The target is a DUF2063 domain-containing protein from Alphaproteobacteria.

Target sequence: MSLAALQQEFMGHVLDEERPLPRHWDARMGEGLAIYRNAYRTRLIDALRETSPKTALWVGDEAFAQAAAHRLILHPPQGWTLDLIGEGFVETLEELFAADPDVADLAWLEWAMHLAFTAPDCPPMDAAGFAEATSDFGEEDWATMRLAFMPSLHVRAVSRDCGALWRALEREEPPANAPLPESPMHCIVWREGLEPVFAQVPARDGNHLAAMRAGSSFGEICAALAEELPADQAAAEAGAMLGDWIGRGIVQGVSSGLPVAG

Starting nanobody (VHH), numbered sequentially along the chain: QVQLQESGGGLVQPGGSLRLSCAASGFTFSSYRMSWVRQAPGEGREWVSAIWPSGRLKYYADSVKGRFTIARDNVKNTLYLLMDSLKSDDTAVYYCARFEFSIELNSSVDIWGQGTQVTVSS

All structures and binding outcomes described here were computed, and none was measured.

The first candidate carried F101P in the binder's CDR3. The starting design had no reliable predicted placement on the target, so F101 had no contacts to assign. The swap underperformed the start in silico, and the proline version could not be placed either. Proline removes an aromatic ring and restricts the backbone, and either change could have hurt. The start remained the current lead.

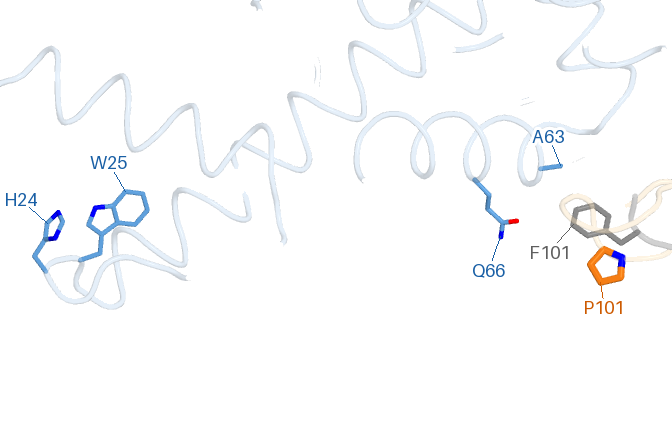
F101P is shown with the old side chain in gray, the new one in orange, and target residues H24, W25, A63 and Q66 in blue. In every panel, a dashed line is a polar contact in that particular model; the discussion ignores those that don't recur across predictions.

Next came N106G, also in CDR3, again with no dependable contacts for the old residue. This candidate outperformed the start by a wide margin in silico and became the current lead. The nanobody now had a credible pose, in which G106 only grazed target A99 and D100. So little contact hardly explained the gain. More likely, glycine let the loop bend or approach the target in a way that asparagine hindered.

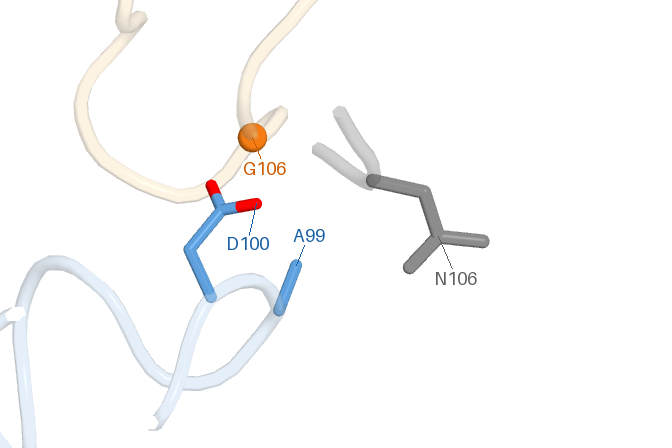
N106G is shown with target A99 and D100.

On that background, I103V shortened a CDR3 side chain that rested against target Q66, L96 and F97. In silico, it underperformed the current lead and was dropped. Valine reached only Q66, and a backbone-to-backbone hydrogen bond between binder E104 and target L96 disappeared too. Isoleucine's extra carbon probably supplied the reach needed for this hydrophobic patch.

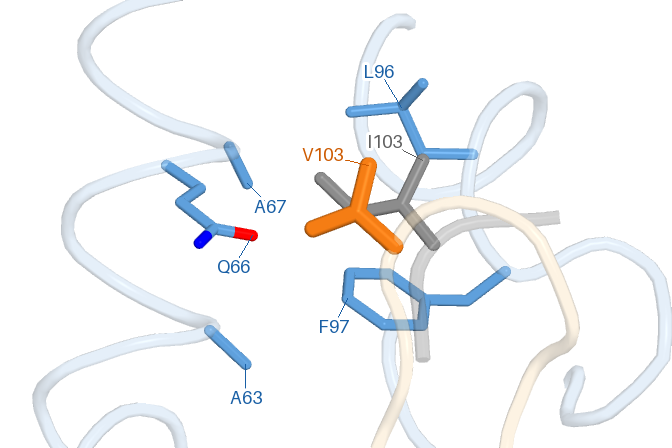
I103V is shown with target A63, Q66, A67, L96 and F97.

In CDR2, K58Y replaced a lysine that made only glancing contact with target E172 and P174. The candidate heavily underperformed in silico, so K58 stayed. No trustworthy pose remained to explain why. Lysine may have offered a useful positive charge near the acidic E172, or the tyrosine ring may have been too bulky for the site.

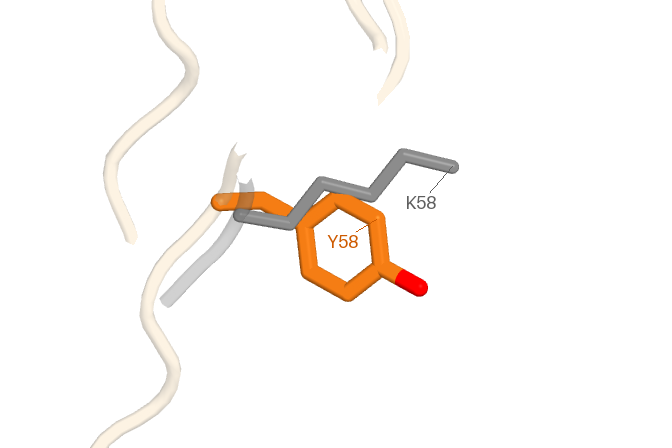
K58Y is shown, with no target residue near enough to draw.

E100V exchanged an acidic CDR3 residue, which had no consistent contact with the target, for a small hydrophobic one. It outperformed the current lead in silico and was carried forward alongside N106G. Valine made no consistent contact either, while binder F101 lost its packing against target F97 and binder E104 lost its backbone hydrogen bond to target L96. The contacts therefore did not account for the improvement. Removing a negative charge may have helped near a surface bearing target D100 and E172, or valine may have favored a better loop shape.

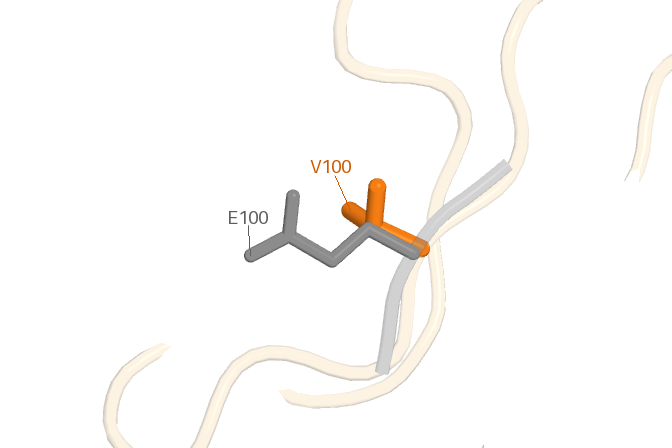
E100V is shown, with no target residue within drawing range.

F101L returned to the binder's F101, which in the current lead lay against target W58, V59, D100 and V103. The leucine candidate underperformed by a large margin in silico and was set aside. It could no longer be placed with confidence. Leucine is still hydrophobic, so this patch seemed to need the broad, flat ring of phenylalanine, a reading that also fitted the earlier proline result.

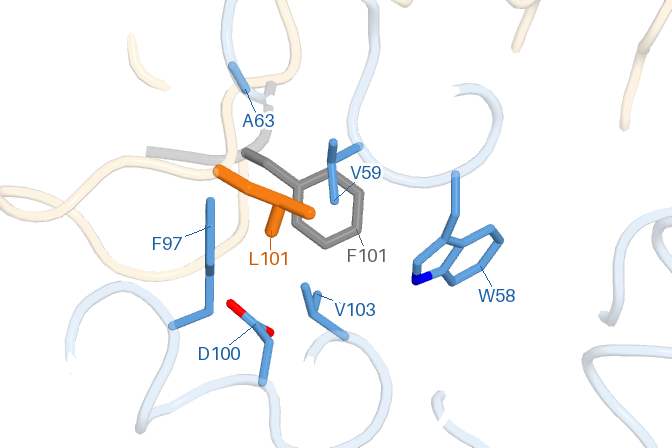
F101L is shown with target W58, V59, A63, F97, D100 and V103.

Y59L changed a CDR2 tyrosine that packed against P175 and A176 in a target loop. In silico the swap fell far short, underperforming the current lead, and Y59 was retained. The variant had no reliable pose. Aromatic rings often stack well on proline, and leucine probably could not offer target P175 a comparable face.

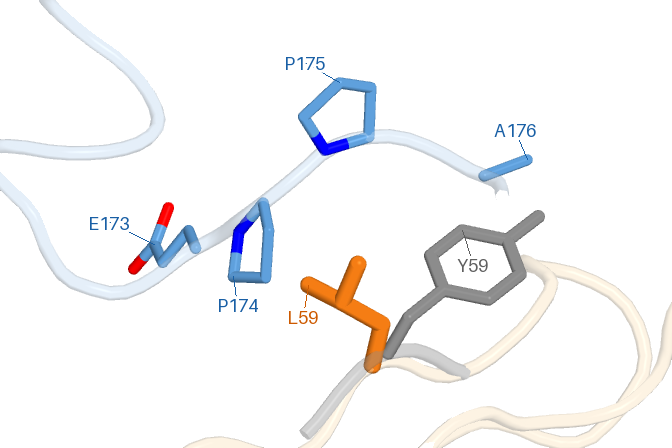
Y59L is shown laid onto the earlier design's pose, with target E173, P174, P175 and A176.

Also in CDR2, W52N replaced a tryptophan that hydrogen-bonded to the backbone of target L57 and packed against target L57, W58 and P174. This candidate greatly underperformed in silico and was not kept. Its position on the target became uncertain. Asparagine can donate a hydrogen bond, but it was presumably too small to span the target's helix and neighboring loop as the indole ring had.

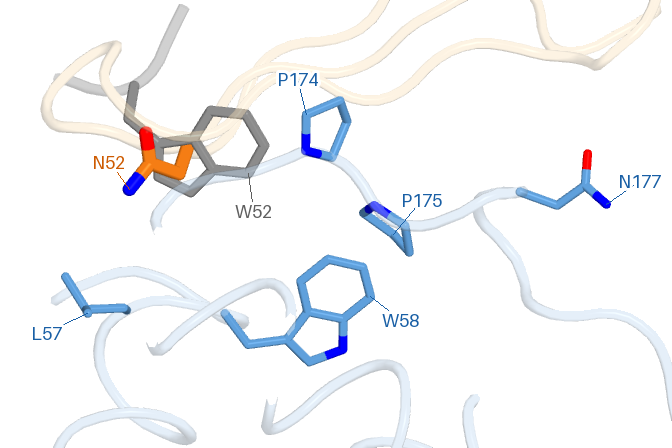
W52N is shown with target L57, W58, P174, P175 and N177.

At the beginning of CDR3, F99V altered a residue that leaned on target N177. It underperformed the current lead severely in silico, leaving F99 in place. Valine still touched N177, but the rest of the loop rearranged its contacts. Binder F101 traded target D100 for F97, binder I103 lost target F97, and binder S107 gave up its backbone hydrogen bond to target D100 while gaining a bond to the backbone of target N177. The large ring may thus have served as a support for CDR3, beyond its own contact.

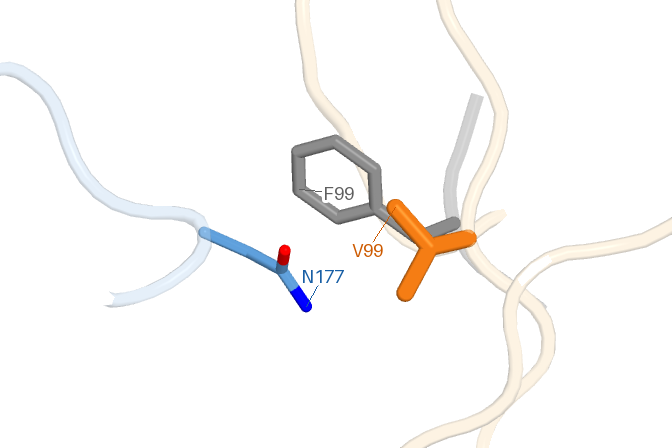
F99V is shown with target N177.

S107F put an aromatic ring in place of a CDR3 serine that hydrogen-bonded to target D100 through both its backbone and its side chain. The result was a marked underperformance in silico, far below the current lead, and the swap was discarded. F107 packed against target N177, A178 and P179, but the bonds to D100 were gone, as was the contact between binder I103 and target F97. The new packing apparently could not make up for losing the polar anchor.

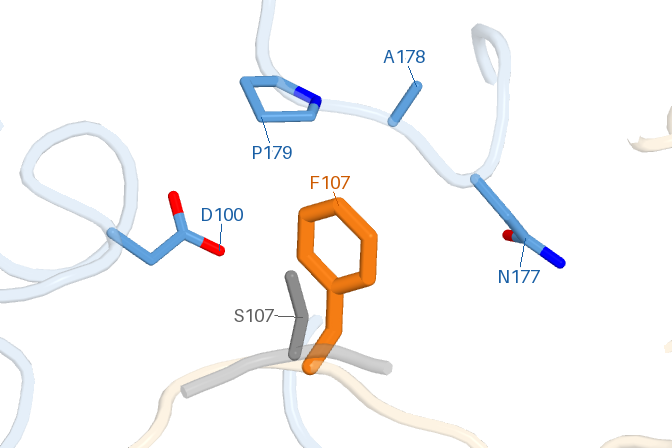
S107F is shown with target D100, N177, A178 and P179.

S107T added just a methyl group to the same serine, the binder's link to target D100. In silico, this candidate underperformed by a wide margin and was also dropped. Threonine kept a side-chain hydrogen bond to D100 but lost the backbone one, and target F97 now touched binder F101 instead of I103. Branching next to the backbone may have pushed the loop out of position, suggesting that the backbone bond mattered more than the hydroxyl.

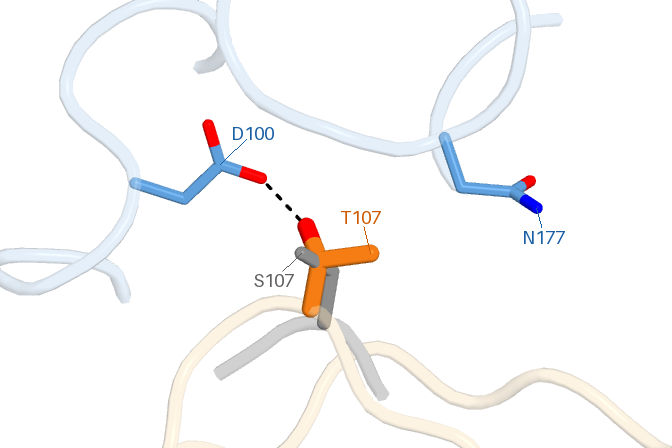
S107T is shown with target D100 and N177.

S107G removed that serine's side chain, including the hydroxyl that bonded to target D100. It outperformed the current lead in silico and joined N106G and E100V. Glycine preserved the backbone hydrogen bond to D100, and R33 in the binder's CDR1 gained packing against target W58. Binder I103 lost target F97 here too, so that contact seemed dispensable. Taken together, the swaps at 107 suggested that the backbone needed close access to D100, which was easiest with no side chain in the way.

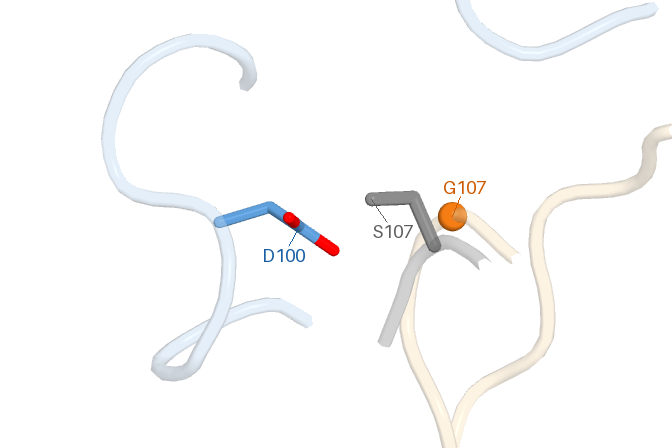
S107G is shown with target D100.

L57F enlarged the binder's own L57, a CDR2 residue that nestled against target L57, E172 and P174. The candidate strongly underperformed in silico, so leucine stayed. Phenylalanine touched the same target residues, while binder R33 lost its packing on target W58 and binder F101 picked up target F97. These modest changes did not fully explain so large a drop, though the bigger ring may have shifted how the nanobody sat.

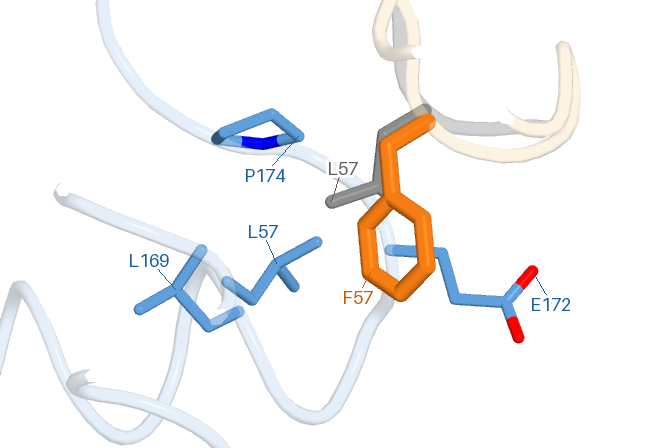
Binder L57F is shown with target L57, L169, E172 and P174.

F99L placed leucine at the CDR3 position where phenylalanine rested on target N177. In silico it underperformed the current lead by a long way and was not adopted. No dependable pose emerged. With both valine and leucine faring poorly, hydrophobicity alone appeared insufficient here, and the size or shape of the ring probably mattered.

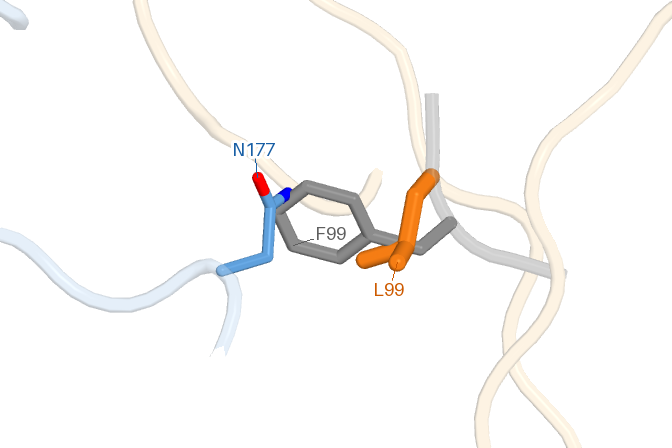
F99L is shown with target N177.

G106S added a small polar side chain to the CDR3 glycine, which only brushed target D100 in the current lead. This swap underperformed in silico, and glycine was kept. Serine made light contact with target A99 and D100, and binder R33 no longer packed against target W58. Since glycine did better than both asparagine and serine, its advantage probably lay in backbone freedom or small size.

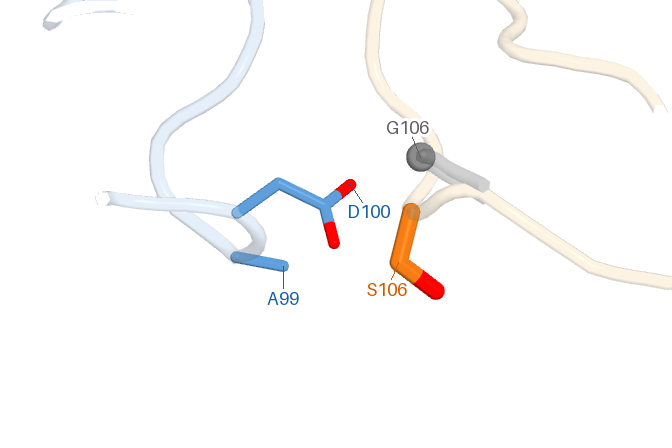
G106S is shown with target A99 and D100.

The best design overall combined E100V, N106G and S107G, all in CDR3. It far outperformed the start in silico, although its predicted interface was only moderately confident.

Final sequence: QVQLQESGGGLVQPGGSLRLSCAASGFTFSSYRMSWVRQAPGEGREWVSAIWPSGRLKYYADSVKGRFTIARDNVKNTLYLLMDSLKSDDTAVYYCARFVFSIELGGSVDIWGQGTQVTVSS

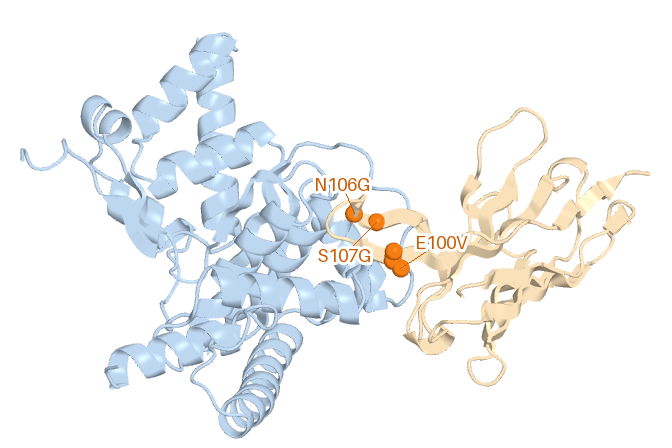
The whole final complex is shown with the target in pale blue, the binder in pale orange, and the side chains that differ from the start as orange spheres.

For this target, the predictions favored a binder with aromatic side chains at the main packing sites. Binder W52 covered target L57, W58 and P174, binder Y59 lay on target P175 and A176, binder F99 met target N177, and binder F101 sat against target W58, V59 and V103. Aliphatic residues of a particular size complemented them, with leucine preferred to phenylalanine at binder position 57 and isoleucine preferred to valine at 103, beside target L96. The final model also showed binder R33 hydrogen-bonding to the backbone of target W58, binder R33, S35 and framework W47 gathered around target N177, and a salt bridge from binder R56 to target E172, but those binder positions were never varied.

Elsewhere in the binder, the predictions favored valine over glutamate at 100 and glycine at both 106 and 107, with the backbone of 107 bonded to target D100. They argued against replacing the interface aromatics with smaller residues, introducing rings at binder positions 57, 58 or 107, and crowding the glycine pair with even small side chains.